# Designing a minibinder for a bacterial response regulator

The target is a bacterial response regulator.

Target sequence: MNVTALQQMTVLFVDDEEIAREQMKMVLSSFCKNTICVGSADQALAALQEHHPDIVLTDIRMPGLSGIELLNAVKQKDASVAVVIVSAHSESEYLLDAFRYKADGYLLKPFNFHEMLELLSDIATQKEAASSERKQGPDNRDFLLKILDTLGGRRAEIMEYVINHLDADNLFHGTYDEVAEALSASKPTVVATFQIMLEKNVLTRLKYGTYRMNVDATI

Starting binder sequence: MSKEEIIKILEKIMKSLRKALKELKKNGNSEKNQEELYTLASMIWEIFQIIYDLKKEIKKEKKKKKK

In silico complex, binder last:
């Protein structure tokens, strides 16, 4: 594992649990230029202005503003700041928001130190390359698929089914009944999952039984 | 062994690992020390997560008993 790029970075860790902040600072301080830990989204926004972190690592559920709201706010202020979302399995519905708001990484709890350090190191390497060319990383669909496969559950299975059945034009062809039958899933669950994808603008309905998956224009 | 007893043992191990990590950091972040720093950090983080999960389970058990 190559941590050379990460050793030049400032990491801001956001978690409302003091014990988690203490442990993260202790374990990351040898691998980053600087590690800053704060307890809320408001404190994170203040730290963004004061310390100019390169990477923000945030939990989703916190008192006050959520990690998803923080992700959006950070990207609006400075899109070059990388944001990694940390989520429990029960929070998989936020995966689409993380994708929609262009999170740079996603960690599913529980994660080991290797998983975290590898993700942060990869992001740091991409940031160094991007500063010379300003290109986005790999296909966002691959990012989403990897996380969905890890999360599991019926909603994740339905989202994976749609992504894996896109045609060459990024169109999904299928009715709710067809999806329910293919996965042995309840129709209400399929309907609810599609409604979430439509509300989050991951999908656009073109006509009955035909949807376009909205992907970023990336090189 | 109870979850509380396991937590106490793990916290003692954690204290020793943290002390070792702090001592190793005094020698700086050389390439020579990187594997040792990584190993200690990995152990600290893993044990922390075990403690955290056990504490959550104890909390759930206490809530069930109160009902």
């Amino acid at each position: 594992m190559n941590v050379t790029a990460l050793q030049q970075m400032t990491v801001l860790f956001v978690d409302d649990e003091e014990i988690a902040r203490e442990q993260m600072k202790m374990v990351l301080s040898s691998f980053c230029k600087n590690t800053i830990c704060v307890g809320s989204a408001d404190q994170a926004l203040a730290a963004l202005q004061e310390h100019h972190p390169d990477i923000v690592l945030t939990d989703i559920r916190m008192p006050g503003l959520s990690g998803i709201e923080l992700l959006n706010a950070v990207k609006q202020k400075d899109a070059s700041v990388a944001v990694v979302i940390v989520s429990a399995h029960s929070e998989s519905e936020y995966l689409l928001d993380a994708f929609r708001y262009k999170a740079d990484g996603y960690l599913l709890k529980p994660f080991n130190f290797h998983e975290m350090l590898e993700l942060l190191s990869d992001i740091a390497t991409q940031k160094e390359a991007a500063s010379s060319e300003r290109k986005q990383g790999p296909d966002n669909r691959d990012f989403l698929l990897k996380i969905l496969d890890t999360l599991g559950g019926r909603r994740a299975e339905i989202m994976e089914y749609v992504i894996n059945h896109l045609d060459a034009d990024n169109l999904f062809h299928g009715t709710y009944d067809e999806v329910a039958e293919a996965l042995s899933a309840s129709k209400p669950t399929v309907v609810a999952t599609f409604q979430i994808m439509l509300e989050k603008n991951v999908l656009t309905r073109l006509k009955y039984g035909t949807y376009r998956m909205n992907v970023d224009a990336t090189i | 062994m109870s979850k509380e007893e396991i937590i106490k043992i793990l916290e003692k191990i954690m204290k020793s690992l943290r002390k070792a990590l702090k001592e190793l950091k005094k020698n700086g972040n050389s390439e020579k020390n990187q594997e040792e720093l990584y190993t200690l950090a990995s152990m600290i983080w893993e044990i922390f997560q075990i403690i955290y999960d056990l504490k959550k389970e104890i909390k759930k058990e206490k809530k069930k008993k109160k009902k």

All structures and binding effects described here are predicted by computer, not measured in a laboratory.

## The binder's second helix

What happens when binder Gln34 changes to His and Phe48 to Leu? The result is a large predicted loss against the starting design, our first baseline. Gln34 only grazes the target, whereas Phe48 lies against target Ile19, Ala20 and Gln23. Leucine may cover that patch less well, but the variant has no reliable modelled placement to confirm this.

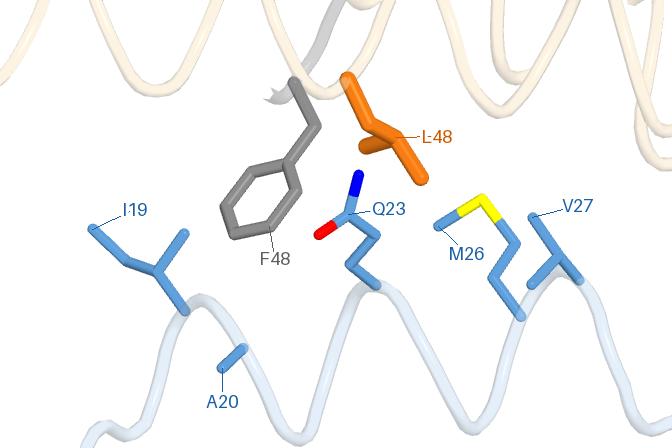
Phe48 to Leu near target Ile19, Ala20 and Gln23, with the old side chain gray, the new one orange and target residues blue. These views use one predicted model apiece and draw its polar contacts as dashes; the discussion ignores those that don't recur across predictions.

What about Leu37 to Met, Tyr38 to Lys and Phe48 to Leu? This is a poorer predicted binder, again with uncertain placement. Baseline Leu37 rests on target Ser30, while Tyr38 packs against target Phe31, Phe113 and Leu117 and hydrogen-bonds to His114. Charged lysine seems ill suited to that oily patch, though any of the three changes could contribute.

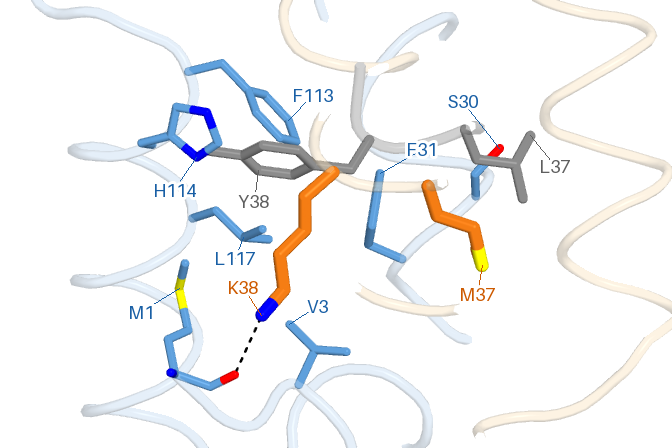
Tyr38 to Lys and Leu37 to Met near target Ser30, Phe31, Phe113 and His114.

How do Lys25 to Arg, Leu37 to Ile and Tyr38 to Thr fare? They bring a predicted loss, and the new contacts cannot be trusted. Threonine is probably too short to replace the ring's packing and hydrogen bond, but its effect is not isolated.

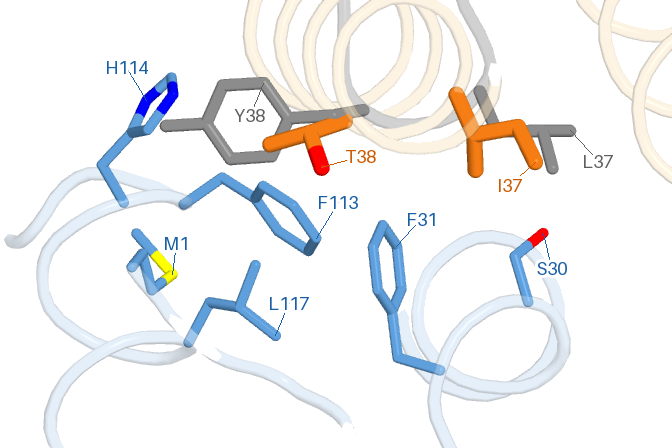
Tyr38 to Thr and Leu37 to Ile near target Ser30, Phe31, Phe113 and His114.

## Where both helices meet target residues 23 to 31

What follows from Met14 to Tyr, Leu21 to Lys and Ala41 to Leu? The variant is a poorer predicted binder. Tyr14 gains a hydrogen bond to target Gln23, and Lys21 gains one to the target Met26 backbone. However, Leu41 trades target Val27 for Phe31, and binder Arg18 and Lys25 lose their hydrogen bonds to target Gln23, Met26 and Ser29. The bulkier side chains may shift the helices.

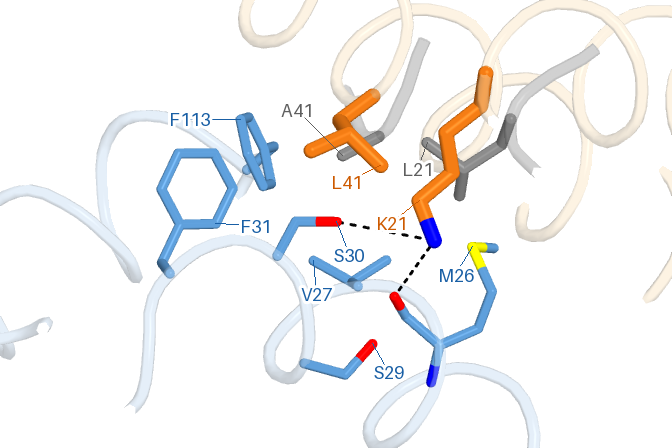
Ala41 to Leu and Leu21 to Lys near target Met26, Val27, Phe31 and Phe113.

What do Ile9 to Glu and Lys25 to Arg do? Predicted binding is about the same. Position 9 has no lasting target contact either way. Arg25 keeps lysine's hydrogen bond to target Ser29 but drops the one to the Met26 backbone.

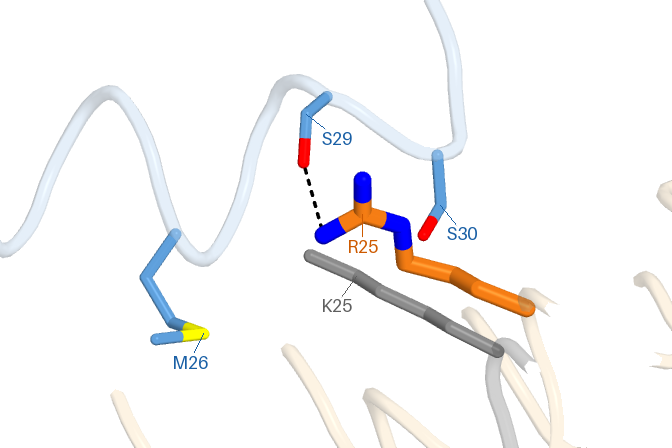
Lys25 to Arg near target Met26, Ser29 and Ser30.

How about Ala20 to Gln, Leu37 to Gln and Ala41 to Ser? The predicted loss is large, with no dependable placement. Binder Ala20 makes no steady contact, Leu37 touches target Ser30, and Ala41 fits against target Val27 and Phe113. A hydroxyl at that nonpolar spot may be costly, though the changes cannot be separated.

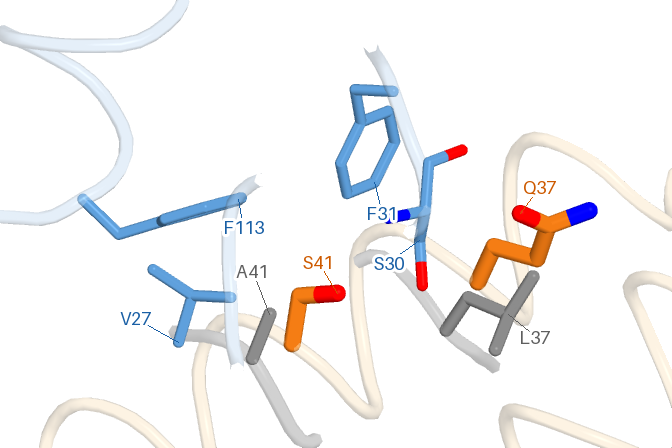
Ala41 to Ser and Leu37 to Gln near target Val27, Ser30 and Phe113.

What comes of Phe48 to Tyr? It yields a better predicted binder, which becomes the baseline. The ring still covers target Ile19, Ala20 and Gln23, while binder Met14 now packs against target Gln23 and binder Lys22 against target Met26. The added hydroxyl may suit this partly polar surface and subtly reseat the binder.

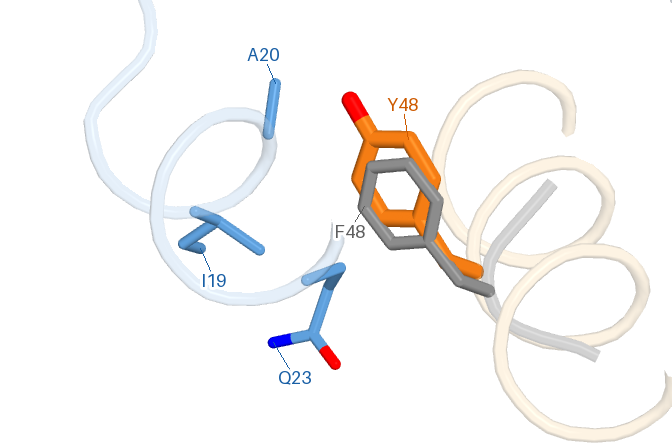
Phe48 to Tyr beside target Ile19, Ala20 and Gln23.

Where do Met14 to Thr and Lys25 to Leu lead? They produce a large predicted loss, leaving the binder's position unresolved. Threonine has less reach than Met14 toward target Gln23, and leucine cannot make Lys25's hydrogen bonds to target Ser29 and the Met26 backbone. Either could matter.

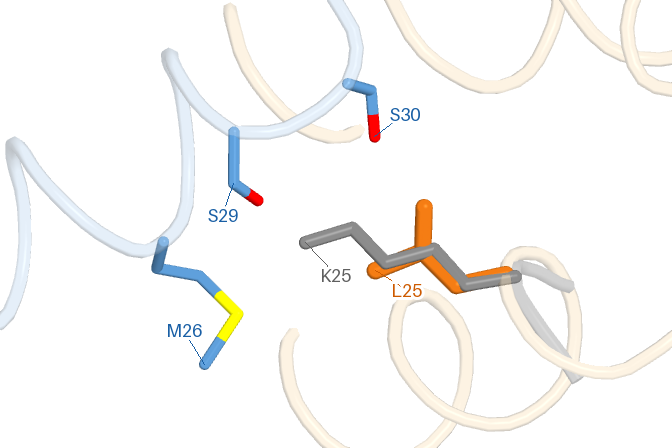
Lys25 to Leu near target Met26, Ser29 and Ser30, with the variant laid onto the earlier design's pose.

What is the effect of Gln34 to Met with Leu37 to Gln? This is a predicted gain, and both changes join the baseline. Met34 packs against target Ser30 and Phe31, where glutamine made only glancing contact. Gln37 replaces leucine's packing with a hydrogen bond to target Ser30. Each plausibly matches its neighbor's chemistry, and Gln37's presence in an earlier losing variant evidently did not rule it out.

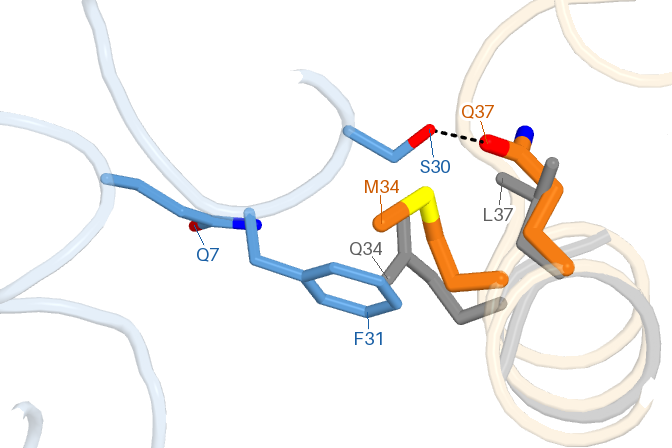
Gln34 to Met and Leu37 to Gln near target Gln7, Ser30 and Phe31.

How do Ile9 to Glu and Lys25 to Arg behave on this baseline? Predicted binding again holds level. Glu9 has no steady target contact. Arg25 keeps the bond to the target Met26 backbone, packs against Ser29 and bonds to Ser30 instead, apparently an even trade.

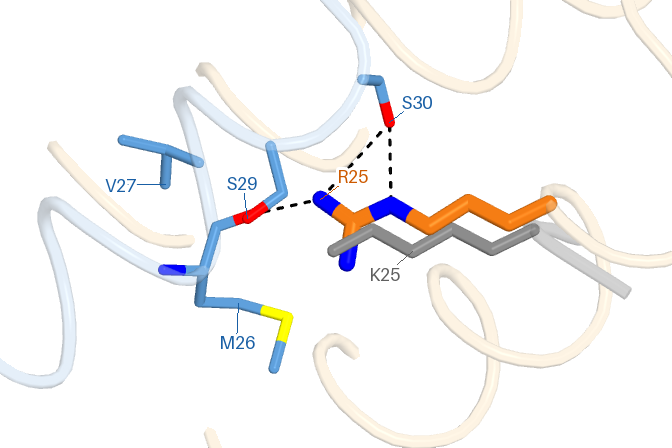
Lys25 to Arg near target Met26, Val27, Ser29 and Ser30.

## Beside the target loop at Phe111

What happens with Gln49 to Leu and Lys56 to Arg? There is no clear predicted gain or loss. Gln49's hydrogen bond to the target Phe111 backbone gives way to a faint leucine contact, so that bond seems dispensable. Position 56 has no steady contact with either residue.

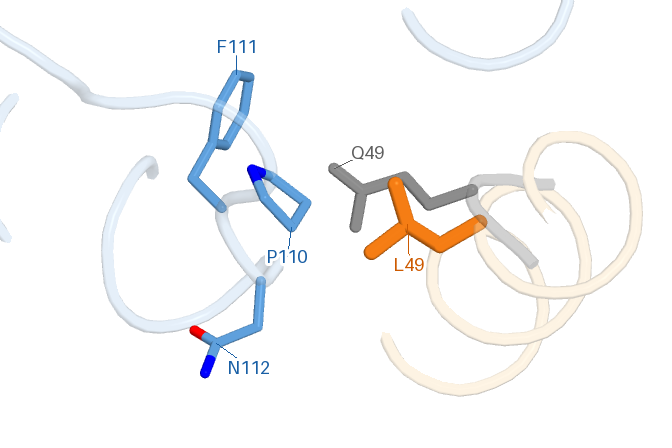
Gln49 to Leu near target Pro110, Phe111 and Asn112.

And Ile13 to Glu, Gln49 to Leu and Tyr52 to Ser? This variant is a better predicted binder, and all three changes are kept. Leu49 again gives up the hydrogen bond and only brushes target Phe111, while positions 13 and 52 lack steady contacts before and after. The contacts do not explain the gain.

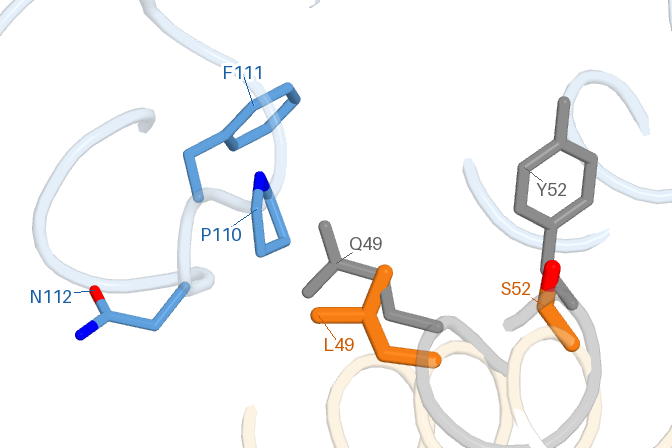
Gln49 to Leu and Tyr52 to Ser near target Pro110, Phe111 and Asn112.

## Around target Gln23 and Met26

What results from Met14 to Arg and Ile44 to Asn? The pair gives a predicted loss. Both new residues hydrogen-bond to target Gln23, but Met14's packing there disappears, as does Ile44's against target Val27. Binder Leu21 leaves target Met26, and binder Tyr48 loses its packing on target Ile19 and a hydrogen bond it has by now formed with Glu17. The new bonds seem not to repay these losses.

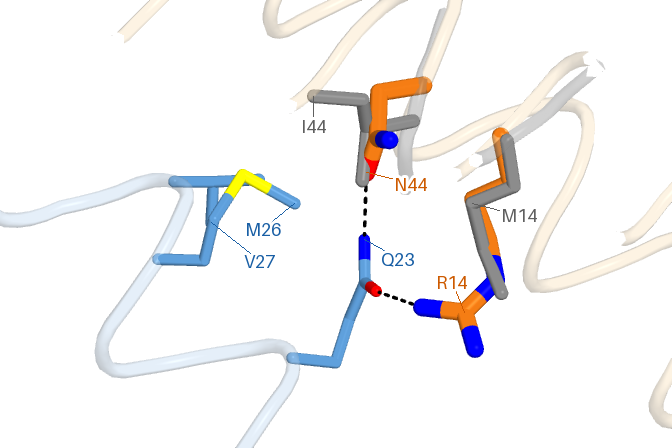
Ile44 to Asn and Met14 to Arg near target Gln23, Met26 and Val27.

How do Leu21 to Asn and Lys55 to Arg turn out? The variant is a much poorer predicted binder. Leu21 packs against target Met26, which the polar Asn21 hardly reaches, and Arg55 adds only a faint touch on target Ile19. Lost hydrophobic cover over Met26 is the likelier cause.

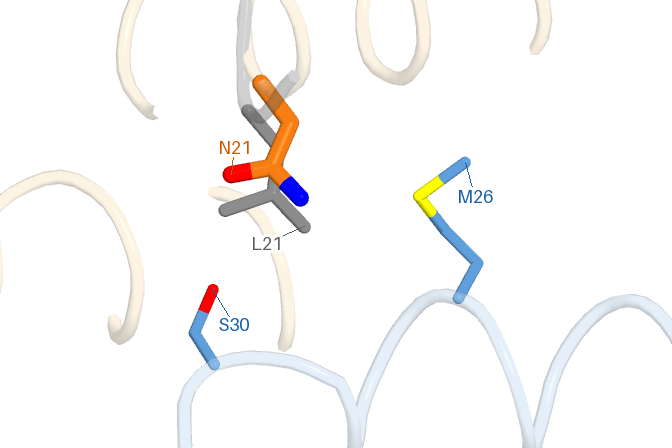
Leu21 to Asn near target Met26 and Ser30.

What about Arg18 to Trp with Lys25 to Arg? Together they make a predicted gain and form the new baseline. Trp18 preserves arginine's hydrogen bond to target Gln23 and packing on Met26, and its broad ring adds packing on Glu22 and Gln23. Arg25 exchanges a bond to target Ser29 for bonds to Ser30 and the Met26 backbone. Earlier neutral variants containing Arg25 point toward Trp18 as the main contributor, though it is never tested alone.

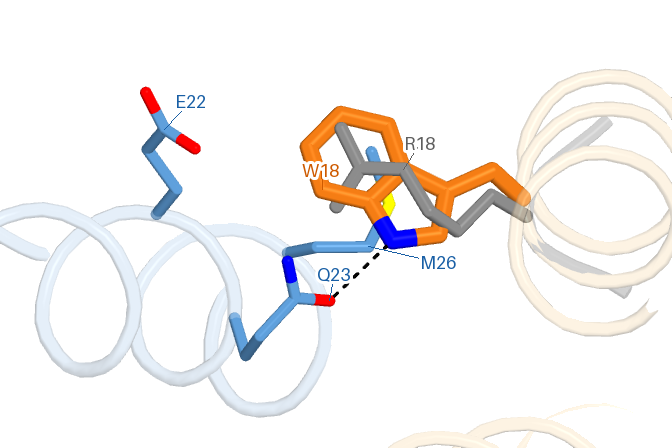
Arg18 to Trp beside target Glu22, Gln23 and Met26.

What do Trp45 to His and Glu46 to Gln bring? A large predicted loss follows, with no convincing placement. Baseline Trp45 bridges target Gln23, Met24, Phe111, Asn112 and Phe113 and hydrogen-bonds to the Phe111 backbone, while Glu46 has no steady contact. The smaller, more polar histidine probably cannot fill that space.

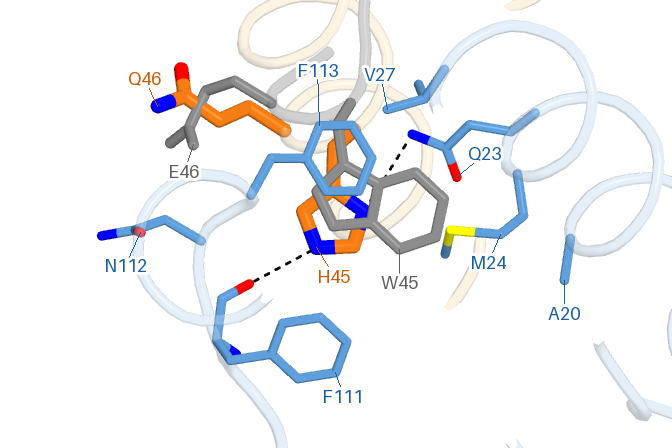
Trp45 to His and Glu46 to Gln near target Gln23, Met24, Phe111 and Phe113.

What is the outcome of Met14 to Lys and Asn29 to Lys? This is a poorer predicted binder. Lys14 keeps the packing on target Gln23 and adds a hydrogen bond, but binder Trp18 loses its contacts with target Glu22 and Gln23. Lys29, in the binder's loop, merely skims target Gln7 and Ser30. Lys14 may compete with Trp18 for Gln23.

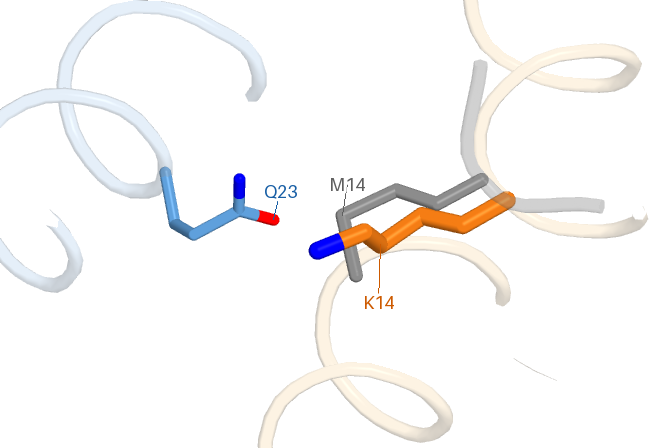
Met14 to Lys beside target Gln23.

## What this target wants from a binder

The best design is the variant that introduces Trp18 and Arg25, a far better predicted binder than the start, with a confidently modelled interface. It also carries Glu13, Met34, Gln37, Tyr48, Leu49 and Ser52.

Final binder sequence: MSKEEIIKILEKEMKSLWKALKELRKNGNSEKNMEEQYTLASMIWEIYLIISDLKKEIKKEKKKKKK

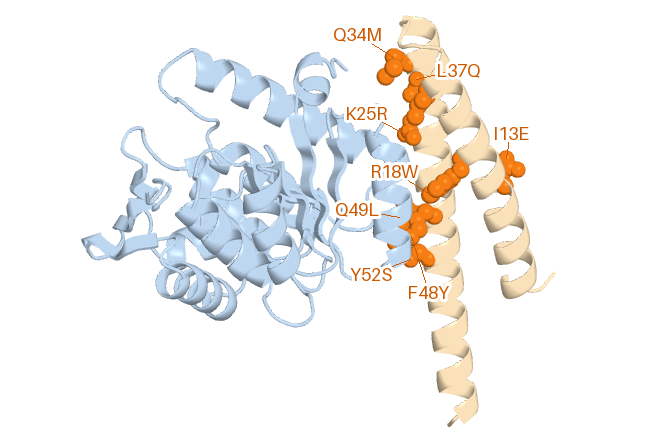
The final complex, with the target pale blue, the binder pale orange and side chains that differ from the start as orange spheres.

The predictions favor large aromatic binder residues: Trp45 between target Met24 and the Phe111 loop, Tyr38 against target Phe31, Phe113 and Leu117, Tyr48 over target Ile19 and Ala20, and Trp18 along target Glu22, Gln23 and Met26. Around these they favor nonpolar packing from binder Met14, Leu21, Met34, Ile44 and a small Ala41. Near target Ser29 and Ser30, they favor hydrogen-bond donors, with Lys or Arg at binder position 25 and Gln at 37.

They disfavor shrinking the aromatics, making positions 21, 41 or 44 polar, and enlarging Ala41. New hydrogen bonds from position 14 to target Gln23 appear only alongside lost contacts elsewhere and predicted losses. Because these warnings come from combined changes, each remains an inference.